Interviewer: The target is a serine/threonine protein kinase from Cystobacterineae, possibly one domain of it: MRIIKRSLLCLCGALLLTTSFGCPATGAGRVALRPDGTPGPEECPEEALKAMRYLRLSVGDSALATLDVNQTDTSPITLYDGPVESMLDEDLGPLESPTRLYGRVWTGGSQVVIRYYAAHPPGGDKVPICAVARLAKGQLKKLPGSKPGMAILEFSVAGVYTVNEFR

The starting nanobody, numbered sequentially along its chain, is: EVQLVESGGGQVETGGSLRLSCQASGSTDSIFMMAWFRQRPGKEREFVATIIFSNNRTTYGSSVKGRFTISRDNAKSTVYLQMNSLKPEDTAVYYCYAMSISSQSWGQGTQVTVSS

This is the structural model for those sequences.
Amino acid sequence: MRIIKRSLLCLCGALLLTTSFGCPATGAGRVALRPDGTPGPEECPEEALKAMRYLRLSVGDSALATLDVNQTDTSPITLYDGPVESMLDEDLGPLESPTRLYGRVWTGGSQVVIRYYAAHPPGGDKVPICAVARLAKGQLKKLPGSKPGMAILEFSVAGVYTVNEFR
Amino acid sequence: EVQLVESGGGQVETGGSLRLSCQASGSTDSIFMMAWFRQRPGKEREFVATIIFSNNRTTYGSSVKGRFTISRDNAKSTVYLQMNSLKPEDTAVYYCYAMSISSQSWGQGTQVTVSS
Repeated sequence: MRIIKRSLLCLCGALLLTTSFGCPATGAGRVALRPDGTPGPEECPEEALKAMRYLRLSVGDSALATLDVNQTDTSPITLYDGPVESMLDEDLGPLESPTRLYGRVWTGGSQVVIRYYAAHPPGGDKVPICAVARLAKGQLKKLPGSKPGMAILEFSVAGVYTVNEFR
Repeated sequence: EVQLVESGGGQVETGGSLRLSCQASGSTDSIFMMAWFRQRPGKEREFVATIIFSNNRTTYGSSVKGRFTISRDNAKSTVYLQMNSLKPEDTAVYYCYAMSISSQSWGQGTQVTVSS
């Protein structure tokens, strides 16, 4: 029972109650990792697919984004495993710049993976989405000095691409 | 694809100025951003400056901030690097970079040499 209540304090991230306390979006925190440390396949939730269809945000829509809202004037930047807040520098389909993107970073593989699960346009409601960060056709490469849990990236920006699943 | 050609490099004395140009050709309408990098002798390539095409926001490496200015022609095909108050440690090959929706491109580089 007390172990449950200790876990309840984590689950009582209800104390962080409104969820945007990041009582961890349970889906994002639970994707199985591949042996190389990259995240395995993950379905785009039906609510995100519906929201993107309603907004006419199409698979393959793309825009430039600043990868970390806290490192806008720096290059290279450092990203850590876990949550990330990026900012659109361009309109992503109907999502106007500057829309904030909420995602997660994985640094365990040979390249950095970033998956986005929600967008928050200024003055609007948070919208569930599915998108990924890339450098054109390339993945986000690490610079020398990167360590487990931490990656140094040469660019502070990347392309964000709408997807209907995470592969 | 996008092809990039740098020009404007050369030799200059300490305290002098140079203006580098990078002319883009090919599929230039899809470019998100262009940047300058440099590689000093025996060193890894390092970031110098970036300009984002949608809003002209610029970012600079700490060693050049306040001395270098990146800018862009309104016609969207040419980016410049104005280099003022040059120092010997600015001696490097300067590379232009462009990122578009579907490709990344690097120029072949232009040499800048700053003499004492």

Designer: All structures and binding effects here are computed predictions, not experimental findings.

Interviewer: Were the binder to carry I52F, in CDR2, how would it fare against its parent, the best design so far?

Designer: Likely far worse. Ile52 rests against the target's Leu64 and Asp89, and with phenylalanine no reliable binding arrangement emerges. The rigid ring may be too bulky for that space.

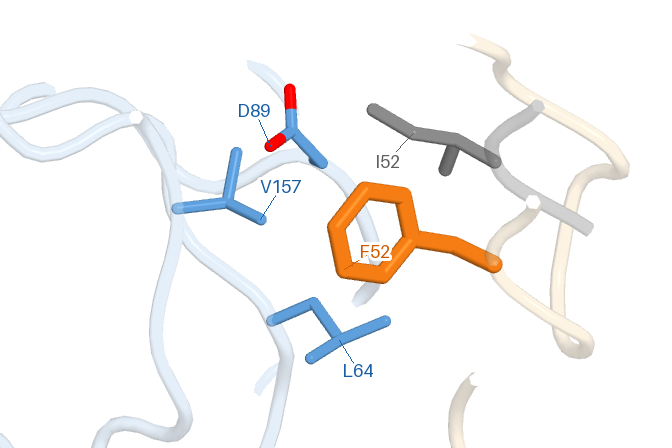
I52F near target Leu64, Asp89 and Val157, with the old side chain gray, the new one orange and target residues blue. These views use one predicted model apiece and draw its polar contacts as dashes; the discussion ignores those that don't recur across predictions.

Interviewer: What is the net effect of S54M, in the same loop?

Designer: A large predicted loss. Ser54 hydrogen-bonds to the backbone of target Asp89 and lies against Glu90. The methionine candidate cannot be placed with confidence, perhaps because a long side chain crowds that target loop.

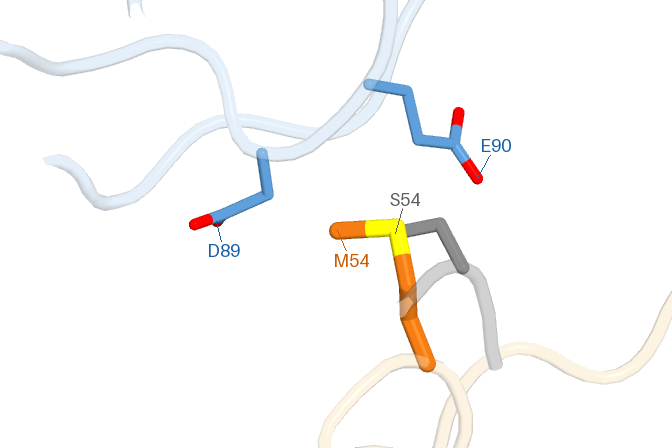
S54M beside target Asp89 and Glu90.

Interviewer: Does S103G, in CDR3, strengthen, weaken or preserve binding?

Designer: It weakens it greatly, by this estimate. Ser103 only grazes target Ala136, so contacts don't explain why the binder's placement becomes uncertain. Glycine might make the loop too flexible.

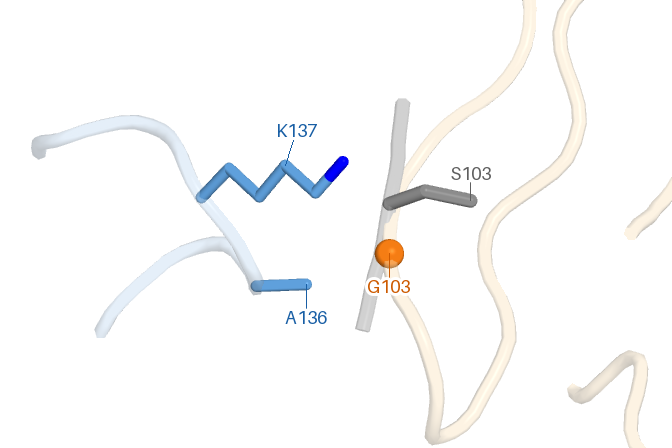
S103G near target Ala136 and Lys137.

Interviewer: How would a candidate with M99I, also in CDR3, fare?

Designer: Likely far worse than the parent. Met99 nestles against target Leu135 and Ala158, and isoleucine yields no dependable complex. Both are hydrophobic, so methionine's reach and unbranched shape may be what matters.

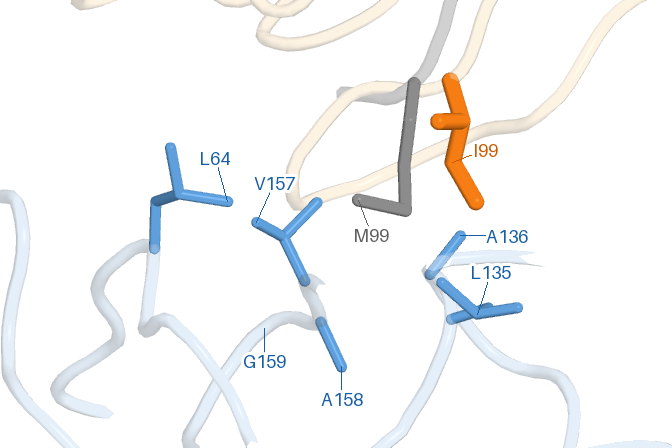
M99I among target residues including Leu135, Val157 and Ala158.

Interviewer: What is the net effect of pairing T59Y, in CDR2, with M99I?

Designer: A large computed loss, so the starting design remains the parent. Thr59 contacts target Asp73, but this candidate has no trustworthy placement to compare. Since M99I alone does similar damage, the tyrosine cannot be judged.

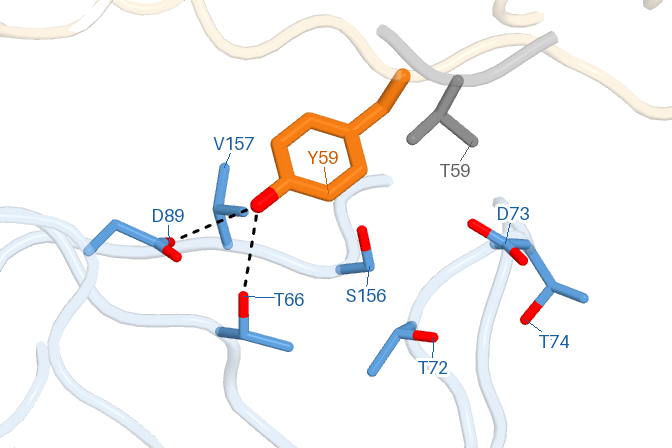
T59Y near target residues including Thr72, Asp73 and Thr74.

Interviewer: What is your best estimate for F32S, in CDR1?

Designer: It is predicted to strengthen binding, and this candidate becomes the parent. Phe32 lies against target Ala63, Leu64 and Glu90. Serine keeps the Leu64 contact and hydrogen-bonds to Glu90, suggesting that a hydroxyl suits this acidic neighbor better than a ring does. The gain comes even though binder Ser54 loses touch with Glu90 and binder Gln104 loses its hydrogen bond to the backbone of target Leu135.

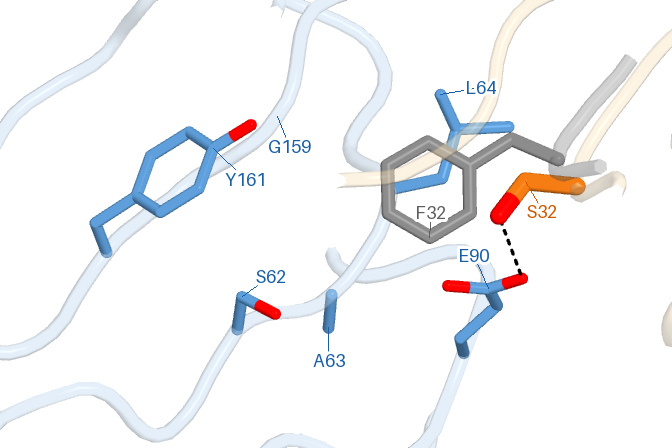
F32S with target residues including Ala63, Leu64 and Glu90.

Interviewer: Were this parent to carry S54L, how would it fare?

Designer: Likely far worse. Leucine leans against target Glu90 but gives up the hydrogen bond to the Asp89 backbone. As with methionine, a large hydrophobic group seems poorly suited to this acidic loop.

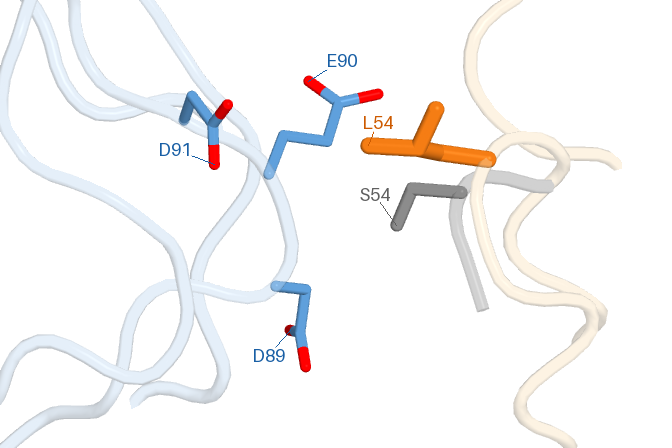
S54L beside target Asp89, Glu90 and Asp91.

Interviewer: What net change comes from N55Y, in CDR2?

Designer: A predicted loss. Asn55 just brushes target Asp89, and tyrosine adds only glancing contacts with Asp91 and Ser97. Elsewhere, binder Ser54 regains contact with target Glu90, and binder Lys65 forms a salt bridge with target Asp73, so the contacts don't account for the decline.

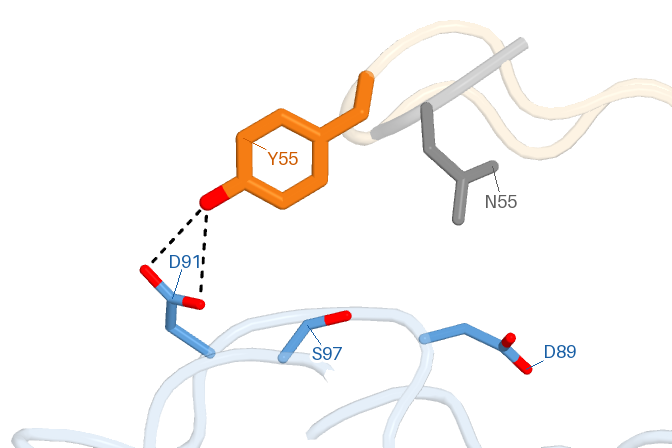
N55Y near target Asp89, Asp91 and Ser97.

Interviewer: Would S32D strengthen, weaken or preserve binding?

Designer: Weaken it greatly, by this estimate. Aspartate still touches target Leu64, but replaces the hydrogen bond to Glu90 with a negative charge close to that glutamate. Repulsion probably outweighs the contacts gained elsewhere, between binder Thr59 and target Thr74 and between binder Lys65 and target Asp73. Ser32 stays.

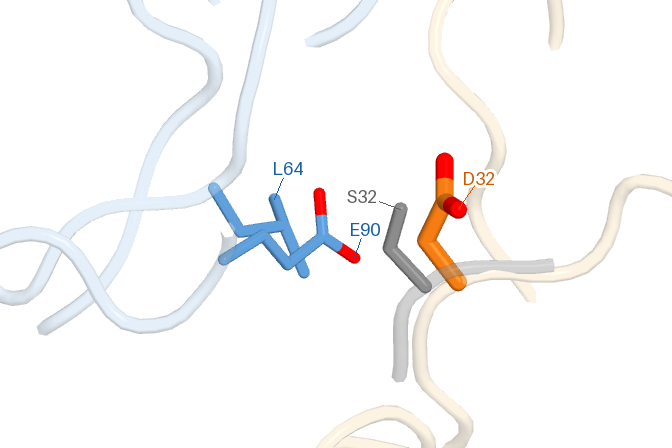
S32D beside target Leu64 and Glu90.

Interviewer: How would I101L, in CDR3, compare with the parent?

Designer: Likely better, and it is carried forward. Both residues touch target Ser62 and hydrogen-bond through their backbone to Tyr161, but leucine trades packing against Tyr161 for packing against Ala63. Its shape may fit that strand better. The salt bridge from binder Lys65 to target Asp73 also appears, though it does so in losing candidates too.

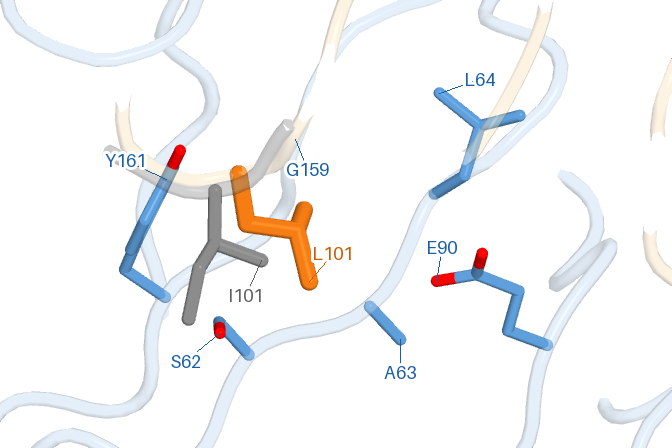
I101L with target residues including Ser62, Ala63 and Tyr161.

Interviewer: What is the net effect of S54V together with Q104K, in CDR3?

Designer: Essentially none is predicted, so the parent stays. Val54 exchanges serine's hydrogen bond for packing against target Asp89 and Glu90. Gln104 skims target Leu135 and Ala136, while lysine skims only Ala136. Binder Ser32 also loses its hydrogen bond to Glu90, and binder Ile52 its contact with Asp89. Gains and losses may cancel, but the two substitutions cannot be separated.

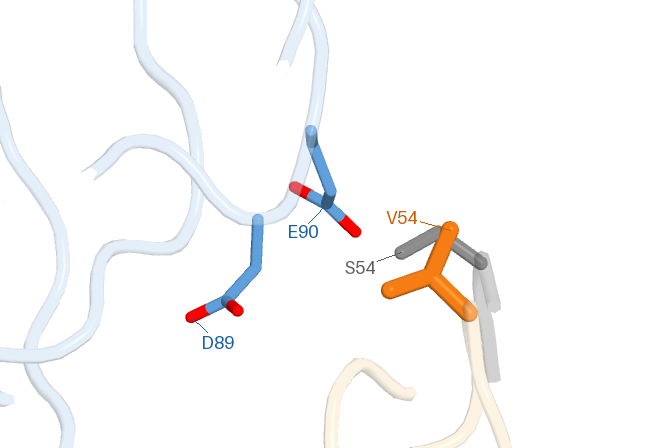
S54V beside target Asp89 and Glu90.

Interviewer: What is your estimate for S54A combined with S102D, in CDR3?

Designer: The pair strengthens predicted binding, and both pass into the parent. Ala54 gives up the hydrogen bond and only lightly touches target Asp89 and Glu90. Ser102 has faint contact with target Ala136 and Lys137, whereas aspartate forms a salt bridge with Lys137. Plausibly the charge pair helps while alanine is small enough to be tolerated, but neither substitution appears alone.

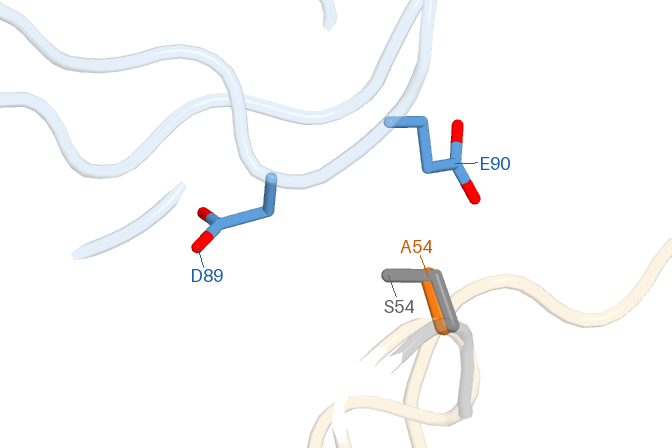
S54A beside target Asp89 and Glu90.

Interviewer: Were the binder now to carry Y97L, in CDR3, how would it fare?

Designer: Likely worse. Leucine still meets target Phe155, as tyrosine does, but may match its ring less well. Binder Asp102 also loses its salt bridge to target Lys137. Binder Met33 gains contact with Phe155, and binder Tyr60 gains backbone hydrogen bonds to target Asp73 and Ser75, apparently without making up the difference.

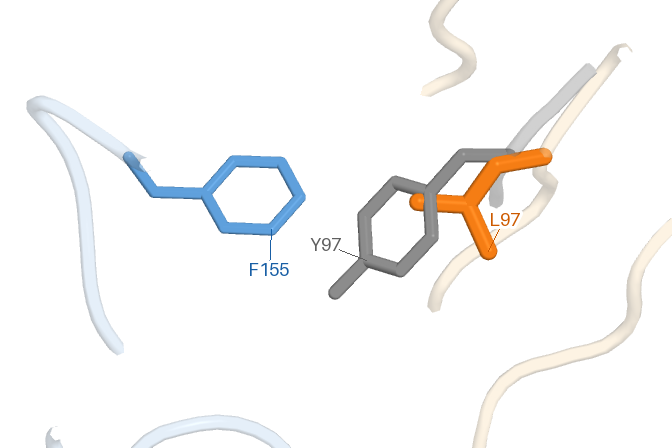
Y97L beside target Phe155.

Interviewer: What net effect follows from Y97F with L101I?

Designer: A large predicted loss. Phe97 keeps the contact with target Phe155, and Ile101 keeps leucine's contacts while adding packing against target Tyr161, yet the binder's Asp102 salt bridge disappears. Local contacts explain little here. Because L101I reverses an earlier gain, the missing tyrosine hydroxyl cannot take the blame alone.

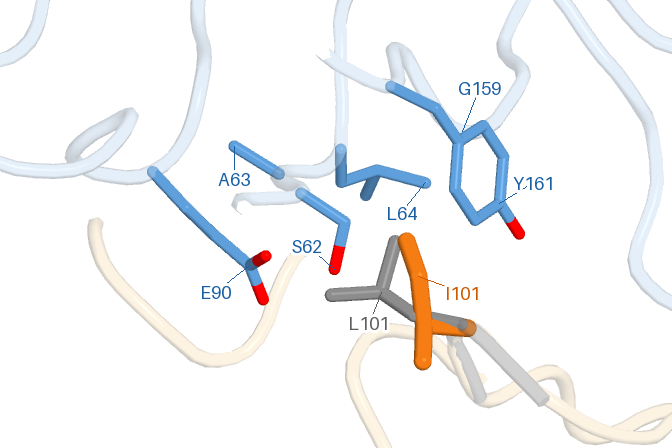
L101I with target residues including Ser62, Ala63 and Tyr161.

Interviewer: Does Y97S strengthen, weaken or preserve binding?

Designer: It weakens it greatly, by this estimate. Serine makes no lasting contact with the target, probably being too short to reach its Phe155. Binder Met33 and Phe47 pick up contacts with that ring, and binder Tyr60 gains a backbone hydrogen bond to target Asp73. However, the salt bridges from binder Arg45 to target Glu154 and from binder Asp102 to target Lys137 are lost, suggesting that Tyr97 helps position the wider interface.

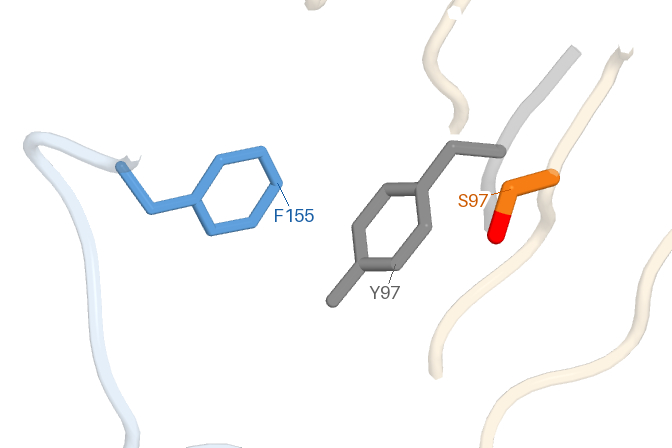
Y97S near target Phe155.

Interviewer: How would D102E fare against the parent?

Designer: Likely on par, so Asp102 stays. Glutamate keeps the salt bridge to target Lys137 and also lies against that lysine, while binder Ala54 settles against target Glu90. The negative charge seems to matter more than side-chain length.

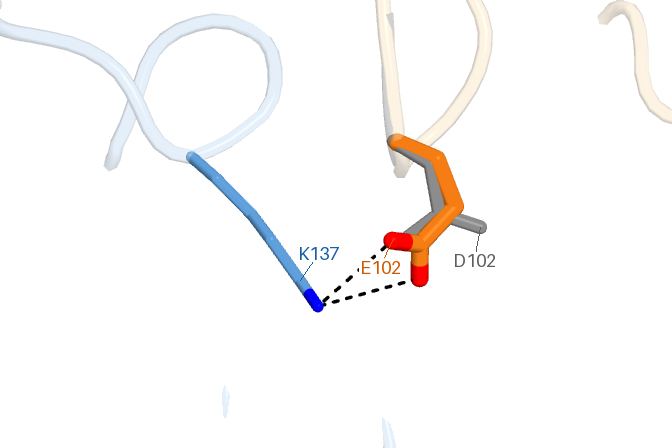
D102E beside target Lys137.

Interviewer: Which design is best overall?

Designer: The one carrying F32S, S54A, I101L and S102D. It is predicted to bind far better than the start, and its interface is modelled with confidence.

Its sequence is: EVQLVESGGGQVETGGSLRLSCQASGSTDSISMMAWFRQRPGKEREFVATIIFANNRTTYGSSVKGRFTISRDNAKSTVYLQMNSLKPEDTAVYYCYAMSLDSQSWGQGTQVTVSS

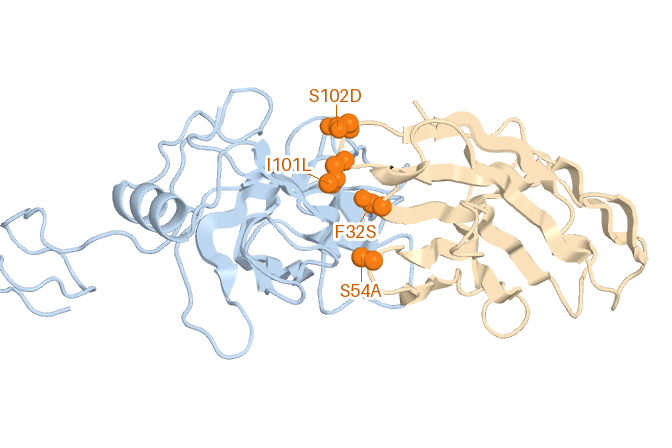
The final complex, with the target pale blue, the binder pale orange and the side chains that differ from the start as orange spheres.

Interviewer: What does this target want from a binder?

Designer: The predictions favor closely fitted hydrophobic contacts: binder Ile52 against target Leu64, Tyr97 against target Phe155, Met99 against target Leu135 and Ala158, and Leu101 against target Ser62 and Ala63.

Around these, they favor a small hydrogen-bond donor at binder position 32, facing target Glu90. They also favor a small residue at 54 and an acidic one at 102, facing target Lys137, although the gain belongs to that pair jointly. Binder Arg45 and Arg57 form salt bridges with target Glu154 and Asp89 respectively, and binder Met33, Phe37 and Phe47 add packing, but no candidate varies them.

The predictions argue against an aromatic ring at binder position 52 or 55, a long hydrophobic side chain at 54, a negative charge at 32, isoleucine at 99, glycine at 103 and removal of the ring at 97.